Scientist: What surface does this nanobody cover on its target, an AA1-like domain-containing protein from Pleosporineae?

The target sequence is: MKFLAAATLFGFAAAAVETVTISNFGYVGVNGYPQISFQLSVDGVSCAADHFTADSLGNKCDNPEWTFDIFEAQGRKIRLHHTVDGVTHTGDFLIRLNGPIPTVLDQIGTSTADLDKITS

The starting binder is: DVQLVESGGGLVQPGGSLRLSCAASGFTFGILVMGWFRQAPGKEREFIGAIILSGGTTYYAVSEKGRFTISRDNSKNTLYLQMNSLRPEDTAVYYCAALVNYLTPSGLPIFKRYWGQGTLVTVSS

Predicted starting complex, target first:
């Protein structure tokens, strides 16, 4: 169940929770190091990281308002950060991966979560 | 844009052989992995095997081990599938796939998967 734009039109900042979907998530380890990439449901934002270990923090997206942390191998748990006007909202995303090759995995479905925590 | 074109499909008798080709073009950055899949009528798409372009390591589905061989021409970005001892149950549309790096306009290194249109293999007496 998603909040409709009508809720955000009343100007209630505390009620205007941003909902994001991570899609097209891929994992590649074919070169002996991990690579991930994925897309956000917001304005075509793409995110990627490589050469990470578990607990990789502060990874970049192609829009500087967005960063993400990696908490599990292959990127199976992502914490997404959105910073606007000095305020950062976060949410956690579980990524389901499958593939016939252990070093090439694709997302099953999509992952959707609310950015309902403030961290700065 | 990246394009994958399969060729070499056709009608073959049981016990025969075919060699499929997949030509890759239109990429700006390196291909990471190329592979073959097939889909028989009424069935899910099935992994056959893949080759990691860095180092040339190959992977095969257990069910296809020993009859099918994947190779590539390093200079032409062409993937091959040699299929021997063909059986009627190998009848399917065979697809080439590739995983390709590219950079976003902001310089972010991402990867994308591409599929060919497929080539039909029919094994029948």
């Amino acid at each position: 169940m998603k909040f409709l734009a009508a809720a955000t039109l009343f100007g209630f900042a505390a009620a205007a929770v941003e909902t994001v979907t991570i899609s097209n998530f891929g994992y590649v380890g074919v070169n002996g190091y991990p690579q991930i990439s994925f897309q956000l449901s917001v304005d075509g934002v793409s995110c990627a990281a490589d050469h990470f270990t578990a607990d990789s923090l502060g990874n970049k997206c192609d829009n500087p308002e967005w960063t993400f942390d990696i908490f599990e191998a292959q990127g199976r748990k992502i914490r997404l950060h959105h910073t606007v006007d000095g305020v950062t909202h976060t949410g956690d995303f579980l990524i389901r991966l499958n593939g016939p090759i252990p070093t090439v995995l694709d997302q099953i479905g999509t992952s959707t979560a609310d950015l309902d925590k403030i961290t700065s | 844009d990246v394009q994958l074109v399969e060729s070499g499909g056709g009608l073959v008798q049981p016990g025969g052989s075919l060699r499929l080709s997949c030509a890759a073009s239109g990429f700006t950055f390196g291909i990471l992995v190329m592979g073959w899949f097939r889909q028989a009528p009424g069935k899910e798409r099935e992994f056959i095997g893949a080759i990691i372009l860095s180092g040339g390591t190959t992977y095969y589905a257990v069910s296809e081990k020993g009859r099918f061989t994947i190779s590539r021409d390093n200079s032409k970005n062409t993937l091959y599938l040699q299929m021997n001892s063909l059986r009627p149950e190998d009848t399917a549309v065979y697809y080439c796939a590739a995983l390709v790096n590219y950079l976003t306009p902001s310089g972010l290194p991402i990867f994308k998967r591409y599929w060919g249109q497929g080539t039909l293999v029919t094994v029948s007496s």

Colleague: It covers several strands and neighboring loops. Numbering each chain sequentially, binder F111 in CDR3 lies across target G26, Y27, V28, Q35, I36 and S37, binder L108 sits near target C47 and C61, and binder R113 pairs with target D106. CDR1 and CDR2 reach target V30, while framework F47 meets target P100 and I101. All structures and effects here come from comparing computer predictions, not from measurements.

Scientist: The first round is L99F+S106D. Binder L99 rests on target V28, and binder S106 grazes target D62. What happens?

Colleague: Predicted binding is greatly reduced, and the starting design remains the baseline. No reliable binding arrangement emerges. Crowding by the ring or repulsion from target D62 could contribute, but there are no contacts to judge by.

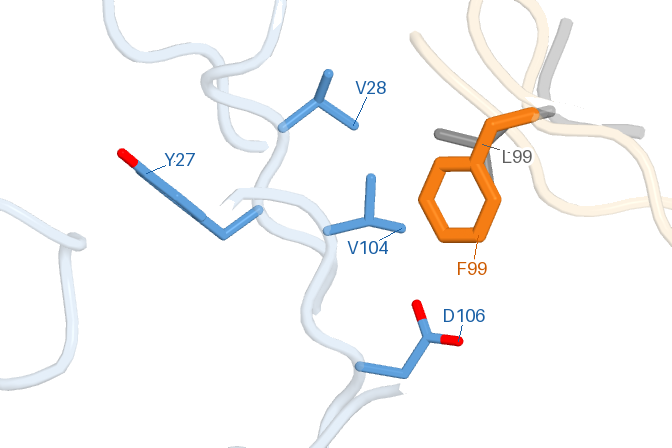
L99F near target V28, V104 and D106, with the old side chain gray, the new one orange and target residues blue. Here and below, any dashes link polar atoms that lie close in one sampled model; the discussion ignores those that don't recur across predictions.

Scientist: What about T104S+S106R? Both original residues brush target D62, and binder T104 also brushes target S46.

Colleague: Predicted binding is essentially unchanged, so neither is kept. Target D62 gains a hydrogen bond from the serine and a salt bridge from the arginine, perhaps only repaying the cost of displacing water.

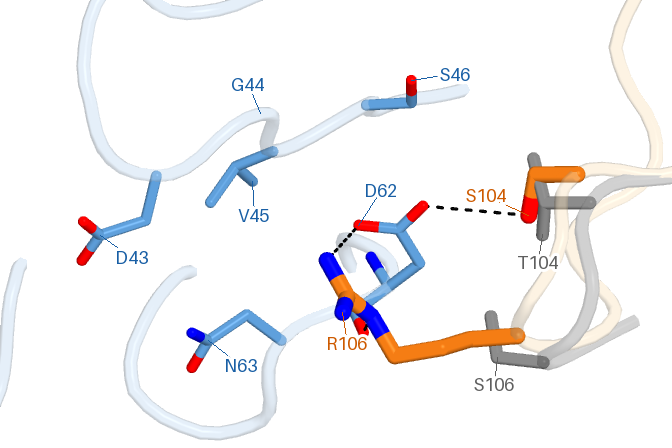
T104S+S106R beside target S46, D62 and N63.

Scientist: And N101T+F111Y? Binder N101 skims target Q35, while F111 covers the strand patch around target V28 and I36.

Colleague: The modelled interaction gets weaker. Threonine still skims target Q35. Tyrosine hydrogen-bonds to it but loses packing against target G26 and Y27, suggesting that a hydroxyl fits this patch poorly.

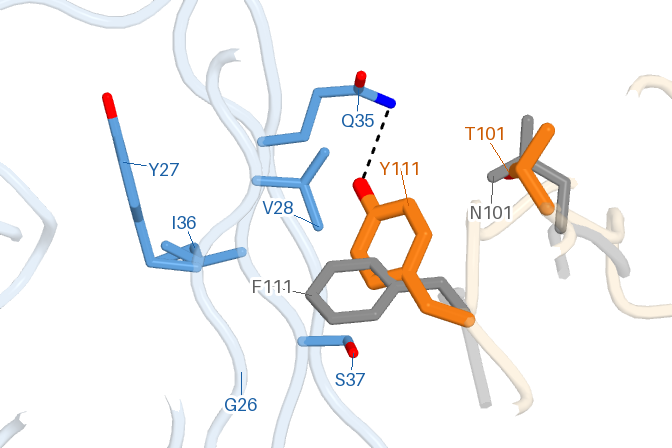
N101T+F111Y with target G26, Y27, V28 and Q35.

Scientist: In L32D+L108F, binder L32 lightly contacts target V28, V30, N31 and Q35, and L108 lies against target S46, C47, A48, C61 and D62. How does that fare?

Colleague: Predicted affinity falls. Aspartate now rests on target V30, and phenylalanine adds target K60, so the contacts don't explain the loss. Partly burying a charge might be costly.

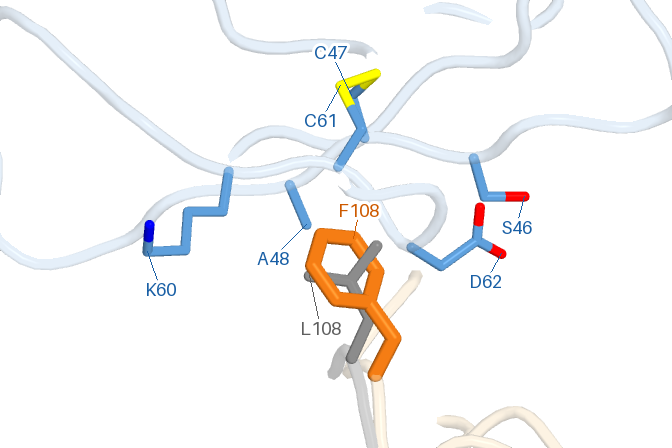
L108F among target C47, A48, K60, C61 and D62.

Scientist: What does L99K+I110L do? Binder L99 contacts target V28, and I110 contacts target S37.

Colleague: Predicted binding is improved, and this becomes the baseline. Lysine lies along target V104, hydrogen-bonds to the backbone of target L105 and forms a salt bridge with target D106. Binder L110 makes only glancing contacts, while F111 gains a backbone hydrogen bond to target S37. Lysine's hydrocarbon stem and charged tip plausibly suit a valine beside an aspartate, though either replacement could contribute.

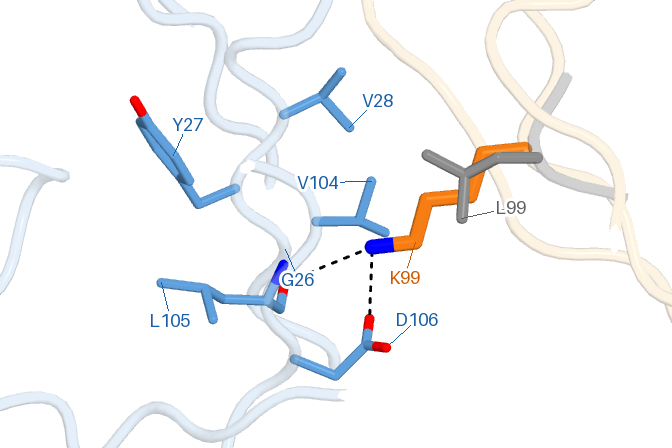
L99K near target V28, V104, L105 and D106.

Scientist: Take S106G+L108I. Binder S106 grazes target D62, and L108 now covers target C47, A48, C61 and D62.

Colleague: That is computed to be unfavorable. Isoleucine gains target S46 but gives up A48 and C61, while glycine still grazes target D62. Branching nearer the backbone may fit less well, or glycine may loosen the loop.

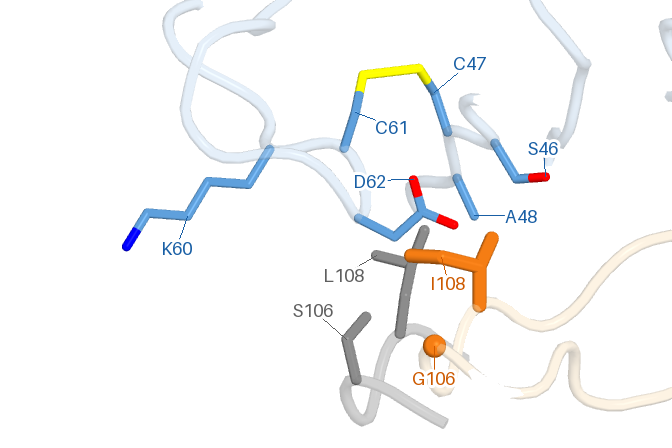
S106G+L108I beside target S46, A48, C61 and D62.

Scientist: And S106G+L108F, starting from those same contacts?

Colleague: Predicted binding is reduced. Glycine has no lasting contact, although phenylalanine keeps leucine's partners and adds target S46. Both rounds with F108 lose ground, hinting that leucine's shape fits better, but each includes another replacement.

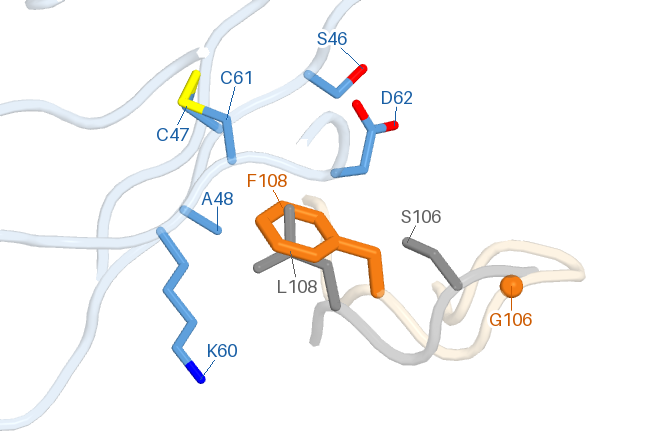
S106G+L108F with target S46, C47, C61 and D62.

Scientist: How about I52Q+L108Q? Binder I52, in CDR2, leans on target V30, and L108 covers the patch around target C47 and C61.

Colleague: Predicted affinity falls sharply. Binder Q52 keeps target V30 and hydrogen-bonds to target T103, but Q108 lies only against target S46 and D62. Binder K99 also loses its hydrogen bond. A polar amide probably makes a poor cover for the target's cysteines and alanine.

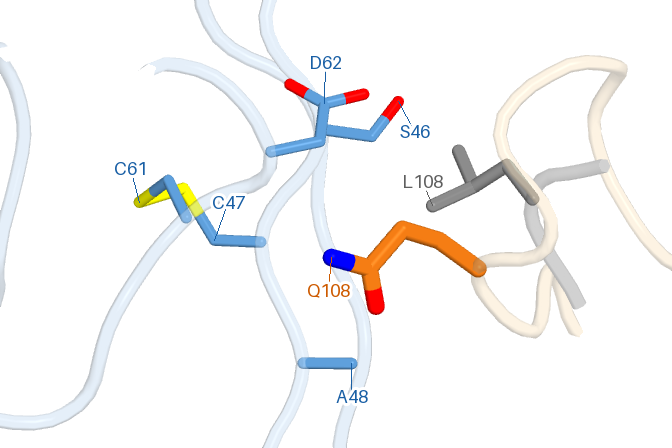
L108Q near target C47, A48 and C61, with the old binder laid onto the new pose.

Scientist: What of P109L+F111L? Binder P109 just reaches target A48, while F111 spans target G26 to V28 and Q35 to S37.

Colleague: The modelled interaction gets stronger, and both replacements join the baseline. Binder L111 stops packing against target S37 but keeps the backbone hydrogen bond and its other partners. Binder L109 lightly brushes target Q35 to S37, A48 and D50. The smaller side chain at 111 may settle more easily, or removing proline may relax the loop.

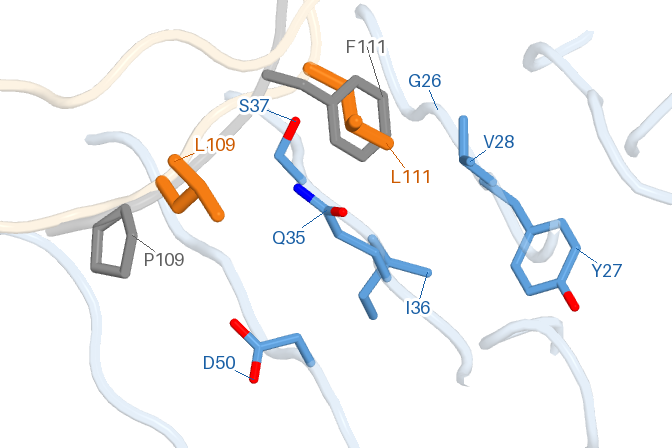
P109L+F111L over target V28, Q35, S37 and D50.

Scientist: Consider L53W+R113N. Binder L53, in CDR2, has no lasting target contact, and R113 lies against target D106 in a salt bridge.

Colleague: Predicted affinity rises, giving a new baseline. Asparagine hydrogen-bonds to target D106, while tryptophan finds no steady partner. Binder K99 regains target V104, and L108 gains contact with target C61. A shorter residue at 113 might leave K99 more room, but an indirect effect of tryptophan remains possible.

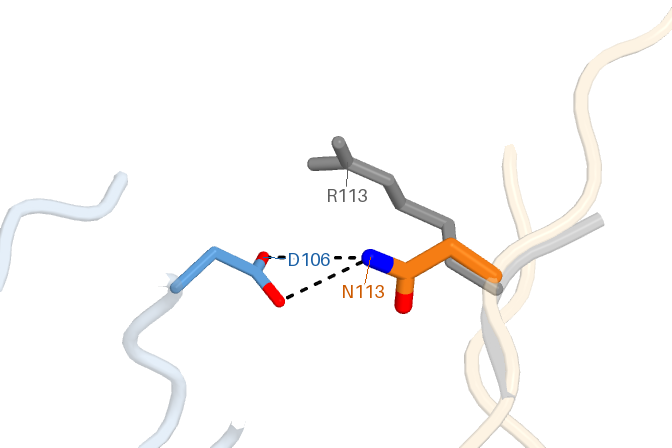
R113N beside target D106.

Scientist: What happens with L111F+N113R? Binder L111 covers the patch around target V28, and N113 hydrogen-bonds to target D106.

Colleague: The pair is predicted to be deleterious. Packing against target S37 and arginine's salt bridge both return, while binder K99 loses target V28. Since W53 is still present, this supports the smaller pair at 111 and 113, without separating them.

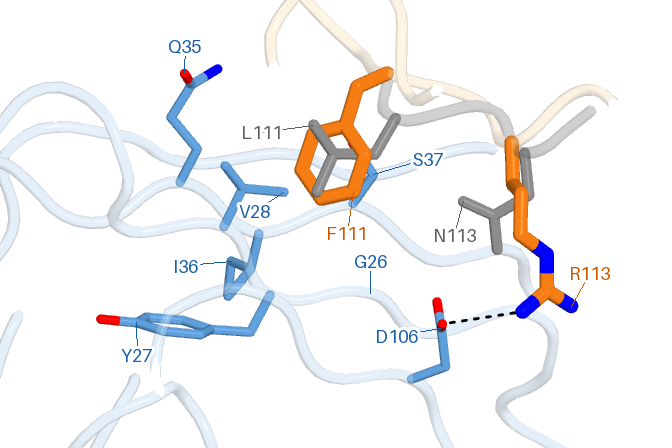
L111F+N113R with target V28, S37 and D106.

Scientist: And Y59W+L111Y? Binder Y59, in CDR2, rests on target I101, and L111 covers target G26 to V28, Q35 and I36.

Colleague: The modelled interaction gets much weaker. Tryptophan adds target P102. Tyrosine hydrogen-bonds to the backbone of target G26 and Y27, but loses target I36 and the bond to S37, and binder N113 lets go of target D106. Accommodating the hydroxyl may displace CDR3, consistent with the earlier tyrosine here.

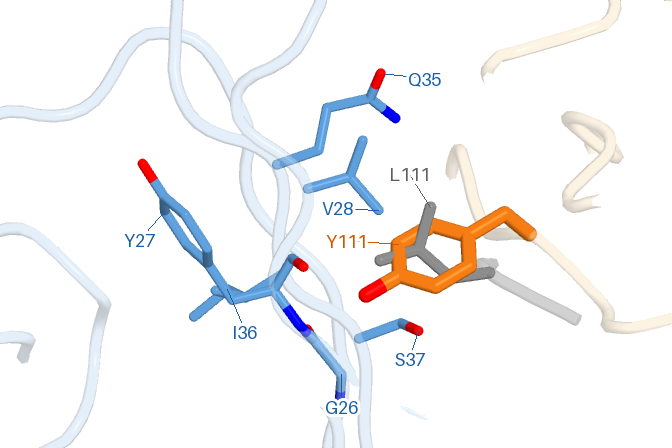
L111Y among target G26, Y27, I36 and S37.

Scientist: In S54L+L109F, binder S54 grazes target N31, and L109 skims the strands around target Q35 and D50. What is the effect?

Colleague: It is predicted to be neutral, so the baseline stays. Both larger side chains keep the same faint contacts, suggesting that these positions sit at the rim, where extra bulk buries little.

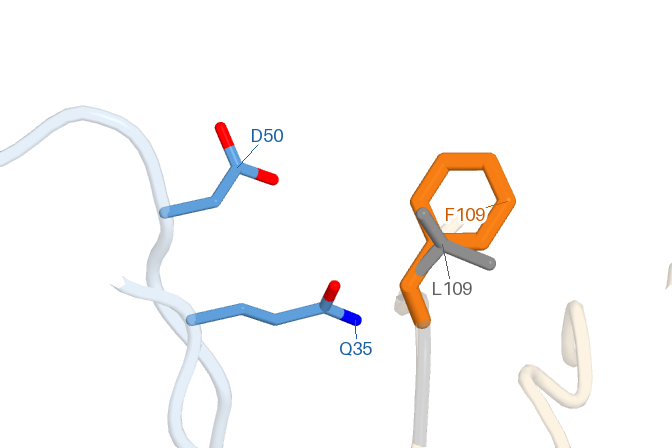
L109F near target Q35 and D50.

Scientist: How does G55D+N113K fare? Binder G55 has no regular target partner, and N113 hydrogen-bonds to target D106.

Colleague: Predicted binding is about unchanged, and neither is carried forward. Aspartate finds no steady partner, while lysine forms a salt bridge with target D106. With binder K99 already pairing there, another positive charge may add little.

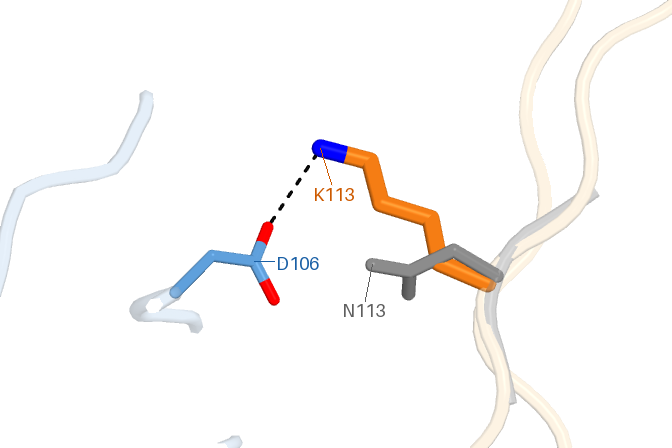
N113K beside target D106.

Scientist: What about L109D+L110D? Binder L109 lightly touches target D50 and its neighbors, and L110 now rests on target S37 and S46.

Colleague: That is computed to be strongly unfavorable. Binder D109 sits close to the like charge of target D50, D110 hardly reaches target S37, and L108 loses target C61. Repulsion and lost packing probably both contribute.

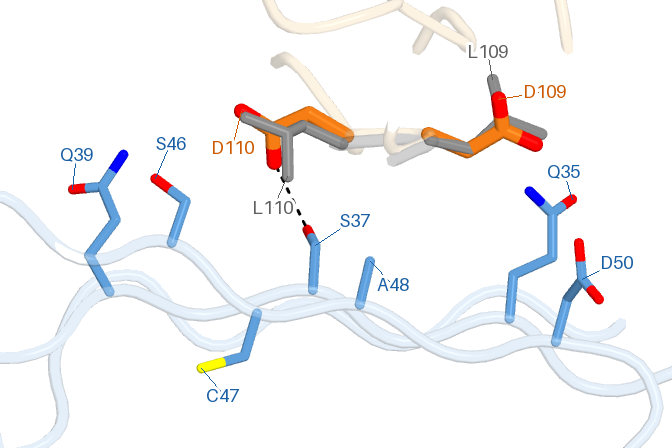
L109D+L110D with target S37, S46 and D50.

Scientist: Take K99F+L111Q. Binder K99 contacts target V28 and V104 and pairs with target D106, while L111 covers its strand patch.

Colleague: Predicted binding is greatly reduced. Phenylalanine keeps both valines but cannot form the salt bridge, and glutamine retains only target V28. Losing either the charge pair or the nonpolar cover could account for it.

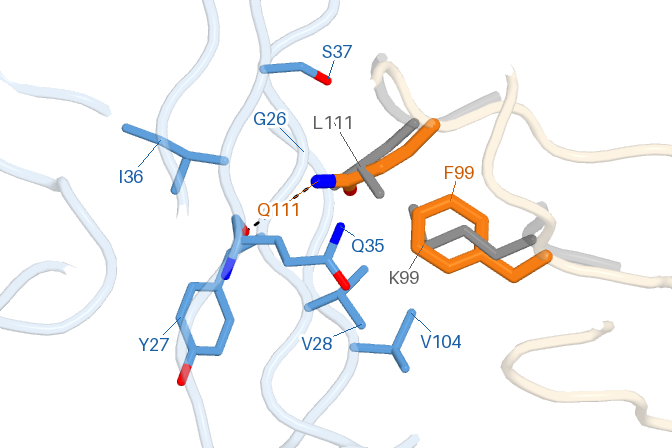
K99F+L111Q near target V28, I36 and V104.

Scientist: And K99S+L110V? Binder K99 has those same partners, and L110 lies on target S37 and S46.

Colleague: Predicted affinity falls steeply. Serine only grazes target V104, with no salt bridge, and valine keeps target S37 but not S46. Both side chains seem too short to span their sites.

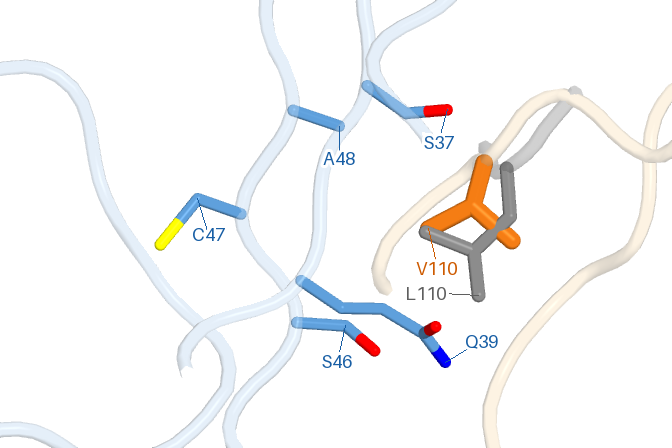
L110V beside target S37, Q39 and S46.

Scientist: Which design comes out best overall?

Colleague: The one carrying L53W+L99K+P109L+I110L+F111L+R113N. Its predicted binding is greatly improved over the start, and its interface is modelled with confidence.

Its sequence is: DVQLVESGGGLVQPGGSLRLSCAASGFTFGILVMGWFRQAPGKEREFIGAIIWSGGTTYYAVSEKGRFTISRDNSKNTLYLQMNSLRPEDTAVYYCAAKVNYLTPSGLLLLKNYWGQGTLVTVSS

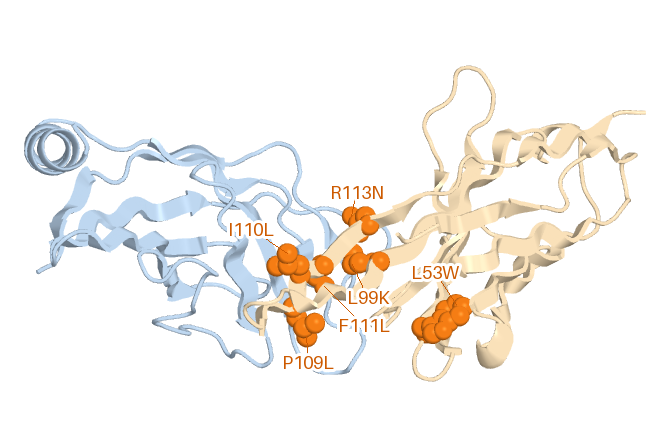
The whole final complex, with the target pale blue, the binder pale orange and side chains that differ from the start as orange spheres.

Scientist: So what does this target want from a binder?

Colleague: The predictions favor an interface carried mainly by CDR3, although paired replacements make each preference an inference. At binder 99 they favor lysine, which crosses target V28 and V104 to reach D106. They favor leucine at binder 108 against target C47 and C61, at 110 against target S37 and S46, and at 111 across the strand patch, with its backbone bonded to target S37. At binder 113, a hydrogen bond to target D106 appears sufficient. Around this core, binder V33, F47, I52 and Y59 cover nonpolar target residues, and binder N101 hydrogen-bonds to target Q35.

The predictions argue against giving up lysine at binder 99, placing glutamine at 108 or 111, using tyrosine at 111, or putting acids at 109 and 110, the former close to target D50. Larger rings and extra salt bridges bring no dependable predicted gain, so fit appears to matter more than added contacts.